Shaping a nanobody to fit a STAS-like domain

The target is a STAS-like domain-containing protein from Deinococcus, possibly one domain of it. The site combines helical surface with an exposed strand and the adjoining loop. Every structure and binding effect described here is computed, not measured.

Target sequence: MEITKVSLVNIAKTSVCTSSEDGIRVYDTIITEFTKNHIVDLSFKDVKYVISAFLNAAIGQLYKDYSDTYLRERLALSHVNNEQLEILREVIANAKKYYTNMALYEEHRREILGDDDGED

Starting nanobody sequence: DVQLQASGGGSVQAGGSLRLSCVASQNIDNPDDLGWYRQVPGSQRERVALIFSGLIAYAGSVEGRFTISRDNAKNSIYLQMNNLKPEDSAVYYCRARASGDYWGQGTQVTVSS

Predicted complex (target, then binder):
Amino acid sequence: MEITKVSLVNIAKTSVCTSSEDGIRVYDTIITEFTKNHIVDLSFKDVKYVISAFLNAAIGQLYKDYSDTYLRERLALSHVNNEQLEILREVIANAKKYYTNMALYEEHRREILGDDDGED
Amino acid sequence: DVQLQASGGGSVQAGGSLRLSCVASQNIDNPDDLGWYRQVPGSQRERVALIFSGLIAYAGSVEGRFTISRDNAKNSIYLQMNNLKPEDSAVYYCRARASGDYWGQGTQVTVSS
């Protein structure tokens, strides 16, 4: 299985990774590689500053559609320092809670409101 | 208690490969951290490869050369080390952190030029 290296700094075009829009471009790059059946090596090399909003857009979003097992086999992170790792732990934990709660809420909504199939 | 047993170290020439194994005495459900660290005398232990929250992270110094993997059925984690360099010489420790924080006894890796 082919490995594609993806640089945060190259995709974001800055070492200061604070924009959710730049995070979404990283996310889009990752899922594109997944459709090619590639493994992604997401590199934090040369990142000088990163915040949770960027990482949630780039990585947290993946938990909407991809399982832990899938991501463990298809996504690796490199050049992550200890400060960045701790931000990531929080981002991932919050994303998992958020998407689990959305799934439960949507199931509850369907039970109360019925399936949304329109007037037909 | 969980006991971790590391093995697979040894001596190899630069450019060579080694595979480290770490066997846990019992299953560790949903560990916070599971991975490999290394230490040379006189230095702090450094994180090499980690499975955390379902993702994998590598130190920059080993990126593209080392691969961590897990076999839940065998309660084991592995570190495949390719294209070894003299600076990879160290004692390698496996770690599992869950309800407790467990460390293996270490296995020596020596890479000669």
């Amino acid at each position: 299985m082919e490995i594609t290296k993806v640089s945060l700094v190259n995709i974001a075009k800055t070492s200061v990774c604070t924009s959710s829009e730049d995070g979404i471009r990283v996310y889009d790059t990752i899922i594109t590689e997944f459709t090619k059946n590639h493994i992604v090596d997401l590199s934090f090399k040369d990142v000088k500053y990163v915040i949770s909003a960027f990482l949630n857009a780039a990585i947290g979003q993946l938990y909407k559609d991809y399982s832990d097992t899938y991501l463990r086999e298809r996504l690796a992170l490199s050049h992550v320092n200890n400060e960045q790792l701790e931000i990531l732990r929080e981002v991932i934990a919050n994303a998992k809670k958020y998407y689990t709660n959305m799934a439960l809420y949507e199931e509850h909504r369907r039970e109360i409101l019925g399936d949304d199939d329109g007037e037909d | 208690d969980v006991q971790l047993q590391a093995s697979g170290g040894g001596s190899v020439q630069a450019g060579g490969s080694l595979r480290l194994s770490c066997v846990a005495s019992q299953n560790i459900d949903n560990p916070d951290d599971l991975g490999w660290y290394r230490q040379v005398p006189g230095s702090q232990r450094e994180r090499v490869a980690l499975i955390f929250s379902g993702l994998i992270a590598y130190a920059g110094s080993v990126e593209g050369r080392f691969t961590i993997s897990r076999d839940n059925a065998k309660n084991s984690i592995y570190l495949q080390m390719n294209n070894l360099k003299p600076e990879d010489s160290a004692v390698y420790y496996c770690r599992a952190r869950a309800s407790g924080d467990y460390w293996g006894q270490g296995t020596q890796v020596t890479v000669s030029s």

Residues are numbered sequentially along each chain, without an antibody numbering scheme, and substitutions are always in the binder. At the start, the binder's CDR2 loop lays F52 and L55 against the target's leucines and I92, while the backbones of I56 and Y58 pair with the target strand around L77. In CDR1, D33 forms a salt bridge with target R89.

With F52L+S53H+L55I, predicted affinity improves. L52 gives up target L77 and L85 but keeps L88 and I92 and adds R89. H53 reaches target Y63 and hydrogen-bonds to K96, while I55 shifts toward Y63 and L77. The broader coverage may outweigh the loss of binder Y58's backbone bonds, although no single substitution can be credited. This variant becomes the running best.

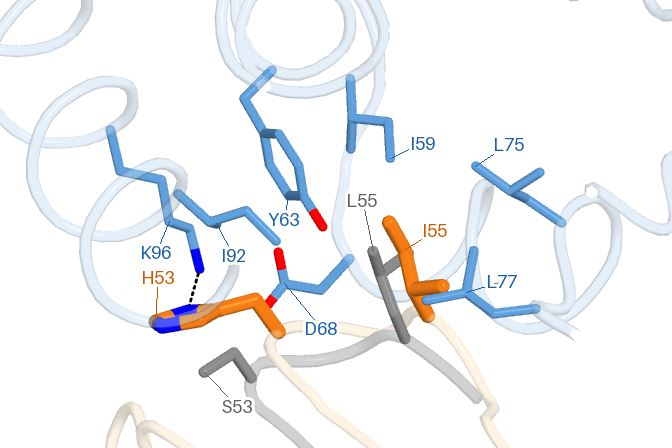
L55I and S53H near target Y63, L75, L77 and K96, with old side chains gray, new ones orange and target residues blue. In every panel, a dashed line is a polar contact in that particular model; the discussion ignores those that don't recur across predictions.

Relative to the running best, D33E+I56T is predicted to bind worse. D33 now only grazes target R89, and the longer glutamate restores the salt bridge. Threonine keeps the backbone bond to target L77 but loses isoleucine's packing on R72, possibly the greater cost here.

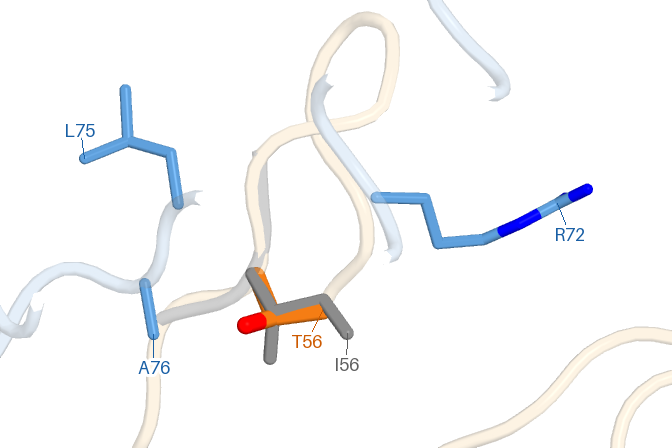
I56T beside target R72, L75 and A76.

For L52W+I56Y+A57I+Y58V, the computed verdict is a severely impaired binder. No reliable pose emerges, so contacts cannot explain the result. Large aromatic rings may crowd the places where L52 meets the target helix and I56 meets target R72.

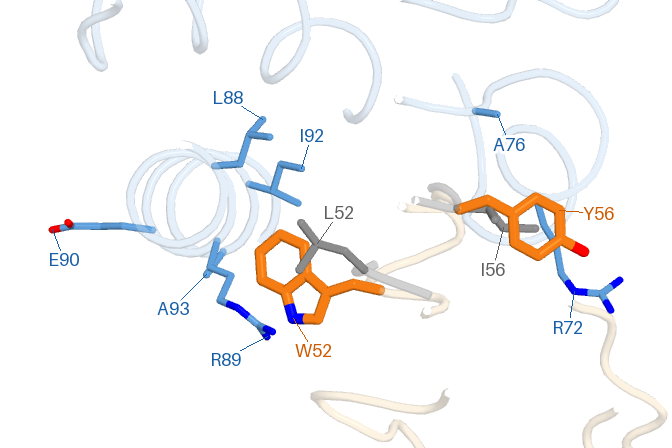
L52W and I56Y near target R72, A76, L88, R89 and I92.

The predicted effect of I51W+L52D+H53F+G54D is strongly unfavorable. D52 loses target L88 and I92, and F53 lacks histidine's hydrogen bonds. D54 gains salt bridges to target R72 and K96 but sits near the like-charged D68. New ion pairs apparently cannot make up for the other changes.

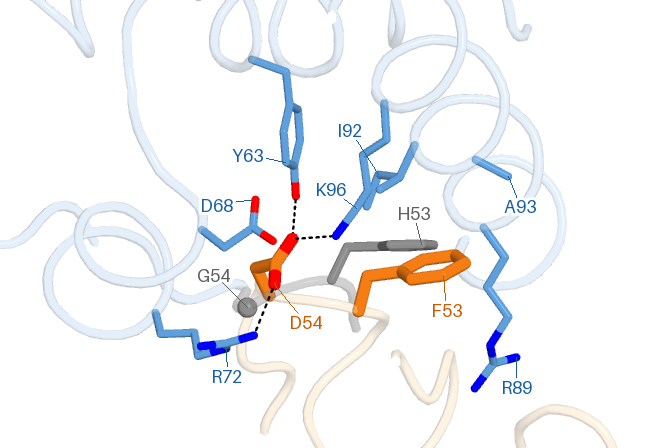
H53F and G54D among target Y63, D68, R72 and K96.

The I51V+R97I variant is predicted to lose much of its affinity. The shorter valine no longer reaches target R72. In CDR3, isoleucine removes a repulsion with target R89, but also gives up arginine's packing there and its salt bridge to E86. Either substitution could be responsible.

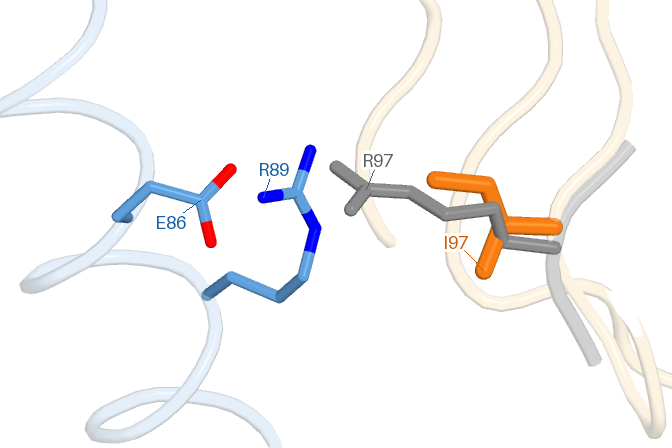
R97I beside target E86 and R89.

Upon I51V+I56V+Y58G, the complex is expected to form far less readily. Both valines lose the packing on target R72, and binder H53 lets go of target Y63. V56 and G58 make backbone bonds to target L77, which suggests that strand pairing is insufficient without side-chain support.

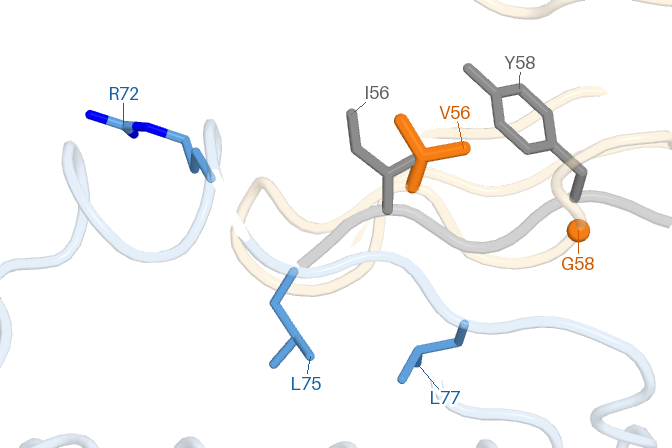
I56V and Y58G near target R72, L75 and L77.

With A57I+G100R, predicted affinity is essentially unaltered. I57 keeps target L77 and trades L85 for V80, while position 100 makes no lasting target contact as either glycine or arginine. The running best stays as it is.

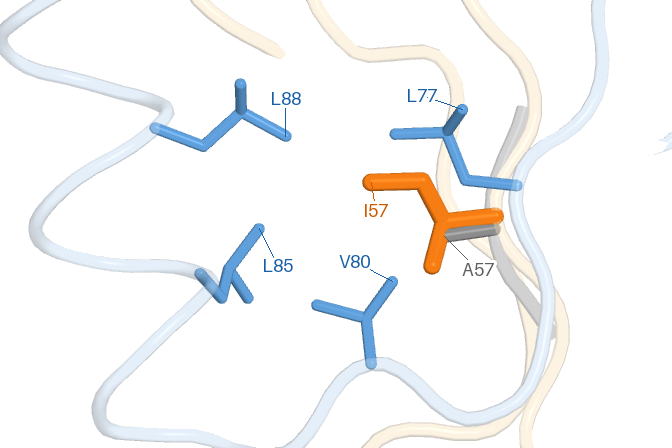
A57I among target L77, V80, L85 and L88.

Compared with the running best, D32Y+D33E+L50E+I56T is predicted to bind better. E33 bridges to target R89, E50 packs on L85, and T56 adds a hydrogen bond to the backbone of L75. Y32 loses the aspartate's contact with target R89. Binder G54 gains backbone bonds to target Y63, D68 and R72, as H53 and I55 release Y63. Since D33E+I56T alone fared worse, D32Y, L50E or both appear to change what that pair is worth. This variant is the new running best.

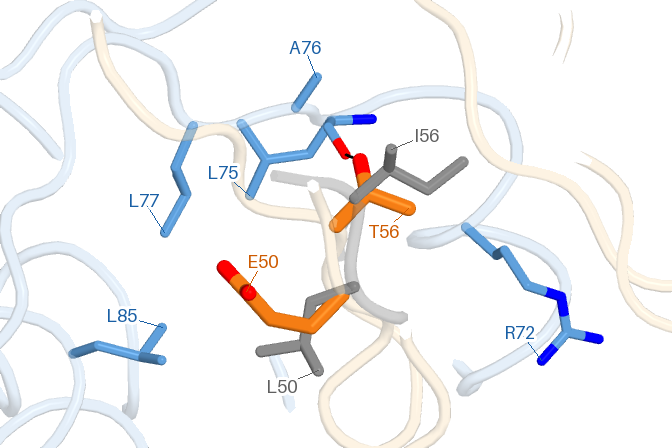
I56T and L50E near target L75, A76, L77 and L85.

For E33Q+L52I+G54R+R97D, the prediction is a badly impaired binder, with no dependable pose. Glutamine cannot keep the salt bridge to target R89, and arginine may not fit where G54 brings its backbone close to the target. Both explanations are conjecture.

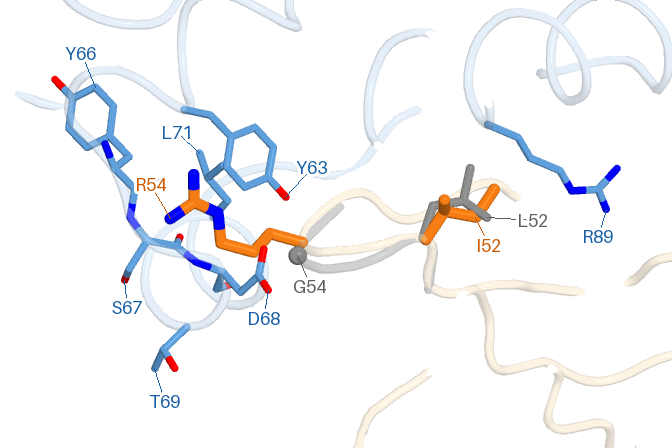
L52I and G54R, laid onto the earlier design's pose, near target Y63, D68, L71 and R89.

The computed effect of E33N+L52V is highly unfavorable. N33 scarcely reaches target R89, although binder E50 takes over the salt bridge. V52 retains R89 but loses target L85, L88 and I92, suggesting that valine is too short for this hydrophobic patch.

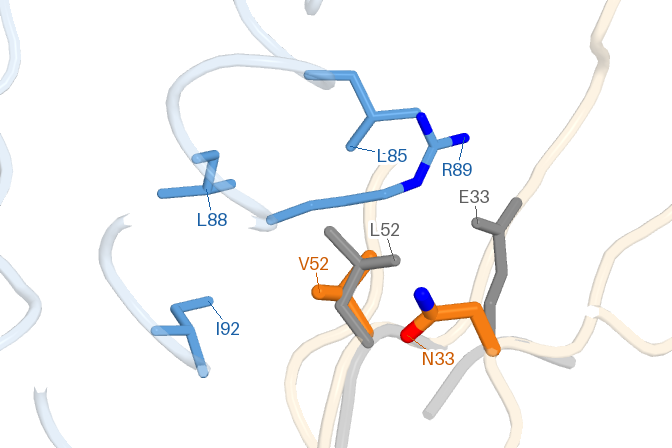
L52V and E33N near target L85, L88, R89 and I92.

The A57I+G100R variant, now built on the newer running best, is predicted to gain affinity. Here A57 touches only target V80, and isoleucine adds L77 and L85. Binder H53 and I55 regain target Y63 as G54 loses its backbone bonds. R100 still makes no lasting contact, so I57 is the likelier contributor, though it is not tested alone. The same pair was neutral earlier, showing how much context matters. It is carried into the running best.

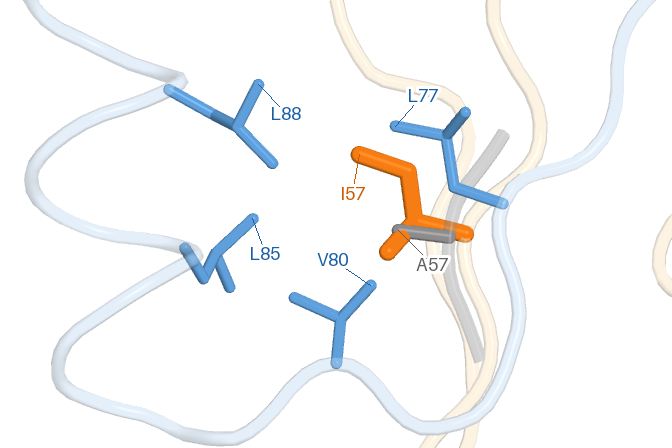
A57I with target L77, V80, L85 and L88.

Upon G54E+T56P+I57V, the modelled complex forms much less readily. E54 bridges to target R72 but presses against the acidic D68. Proline lacks the hydroxyl for bonding to the backbone of target L75, valine falls short of L85, and binder H53 loses target Y63.

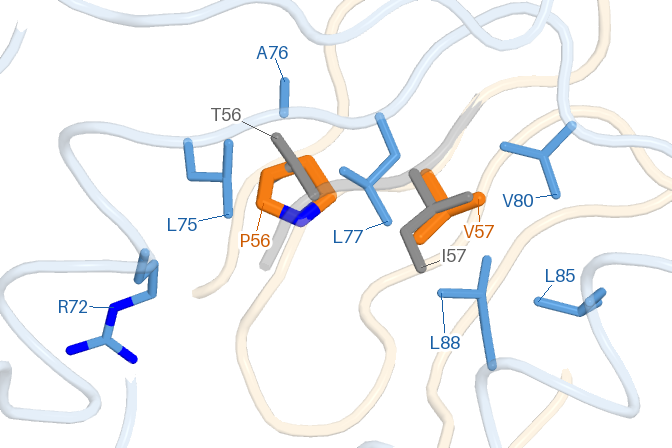
I57V and T56P near target L75, A76, L77, V80 and L85.

With E33D+G54K+T56G, predicted affinity is heavily compromised. D33 preserves the salt bridge to target R89, but G56 loses the bond to L75. K54 packs on target D68 and R72, and binder H53 again leaves Y63. Since both charges at position 54 accompany losses, the problem may be space.

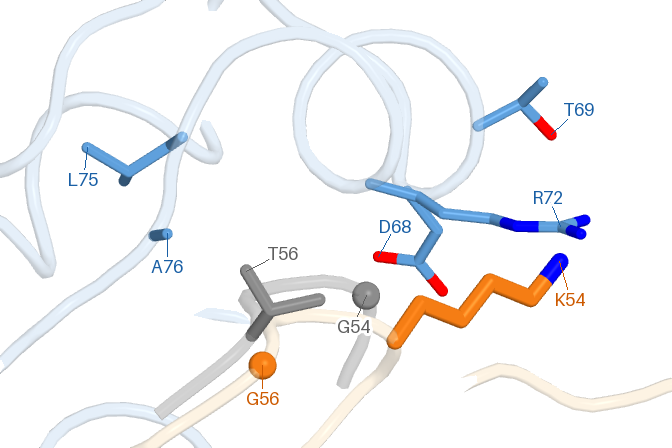
T56G and G54K near target D68, R72 and L75.

Against the running best, I51T+G54P+I55L is expected to bind far worse. T51 loses target R72, and L55 exchanges Y63 and L77 for I92. P54 packs on target Y63, D68, L71 and R72, but its rigid ring may distort the loop, and binder H53 loses its hold on Y63.

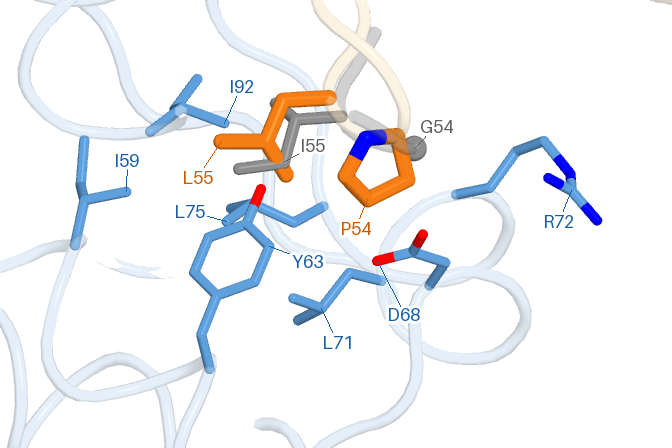
I55L and G54P among target Y63, D68, L71, R72 and I92.

For E33W+E50F+L52H, the computed verdict is a greatly impaired binder. The model finds no convincing pose. Plausibly, removing both glutamates leaves target R89 without an acidic partner, while histidine suits target L88 and I92 less well than leucine does.

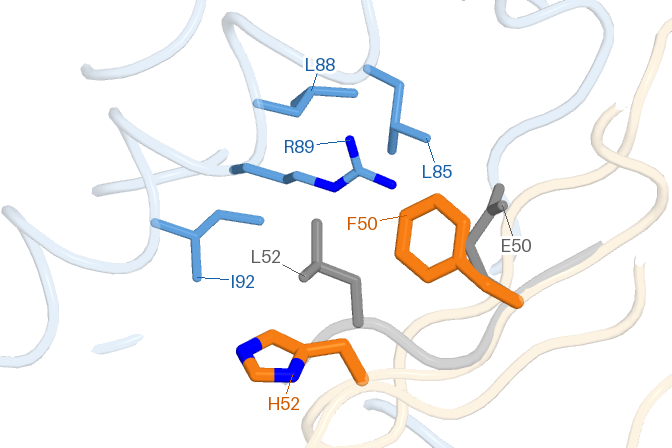
L52H and E50F, placed on the earlier design's pose, near target L85, L88, R89 and I92.

The expected effect of E50D+G54S+I55G+Y58Q is sharply unfavorable, and the pose is too uncertain to interpret. Glycine at 55 removes the side chain that covered target Y63, L71, L75 and L77, one possible cause among several.

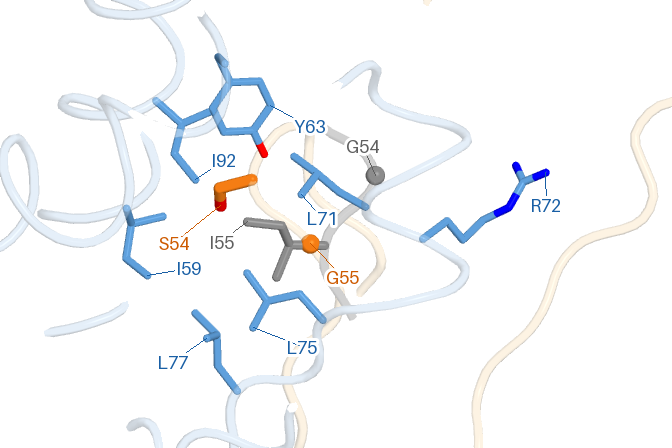
I55G and G54S, overlaid on the earlier design's pose, near target Y63, L71, L75 and L77.

The H53Q+A59W+R97Q variant loses a great deal of predicted affinity. Q53 retains histidine's hydrogen bonds but not its packing on target Y63. W59 hydrogen-bonds to target V80 and N82, while binder R47 loses those same bonds, so the tryptophan seems merely to displace it. Q97 removes a repulsion with target R89 without rescuing the variant.

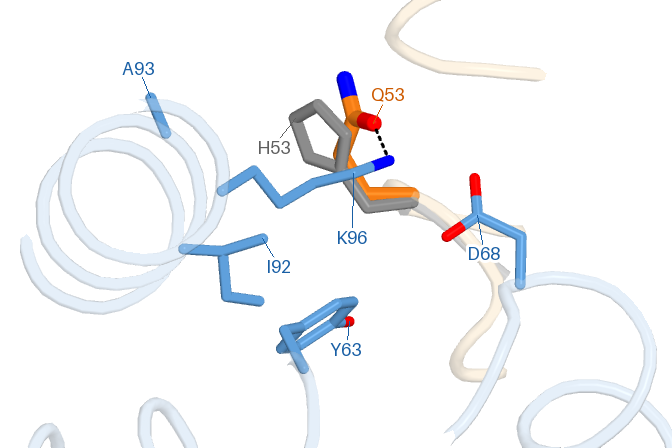
H53Q near target Y63, I92 and K96.

Upon L52Q+I57Y+Y58I, the complex is predicted to form far less readily, and no trustworthy pose is found. Glutamine would bring a polar group to target L88 and I92, and tyrosine may be too bulky between L77, V80 and L85.

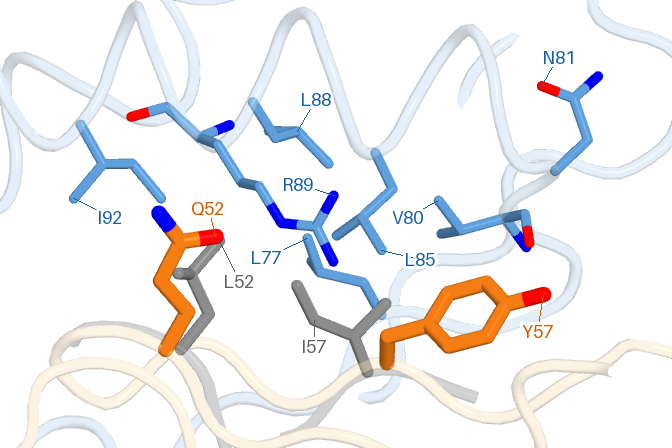
I57Y and L52Q, set on the earlier design's pose, near target L77, V80, L85, L88 and I92.

The best design overall combines F52L+S53H+L55I, D32Y+D33E+L50E+I56T and A57I+G100R. It is predicted to bind far better than the starting nanobody, with a confidently modelled interface.

Final sequence: DVQLQASGGGSVQAGGSLRLSCVASQNIDNPYELGWYRQVPGSQRERVAEILHGITIYAGSVEGRFTISRDNAKNSIYLQMNNLKPEDSAVYYCRARASRDYWGQGTQVTVSS

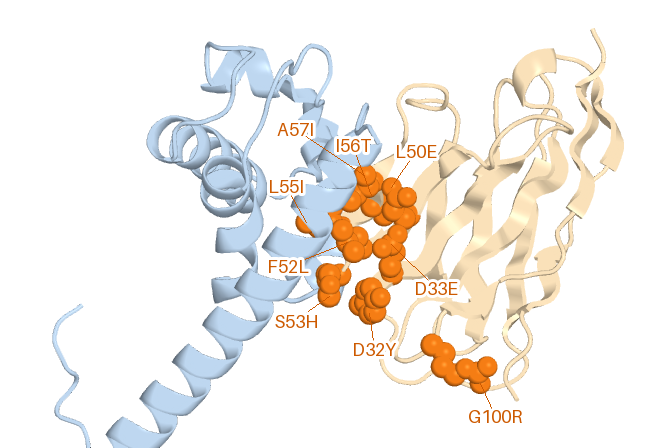
The whole final complex, with the target pale blue, the binder pale orange and side chains that differ from the start as orange spheres.

For this target, the predictions favor an interface carried by CDR2, with medium-sized aliphatic side chains on the hydrophobic surface. Binder L52 covers target L88 and I92, I55 covers Y63, L71, L75 and L77, I57 covers L77, V80 and L85, and I51 rests on R72. The backbones of binder residues 56 and 58 pair with the target's strand and loop, and T56, in the final setting, adds a bond to target L75. Around this core, the models favor histidine at 53 for target Y63 and K96, glutamate at 33 for R89, glutamate at 50 against L85, and framework R47 for V80 and N82.

The predictions argue against replacing binder G54, shortening I51, putting polar, smaller or very bulky residues at 52, or exchanging R97 merely to relieve its repulsion with target R89. Because every variant changes several positions, these preferences are inferences, and a substitution that does little in one background may be worth trying in another.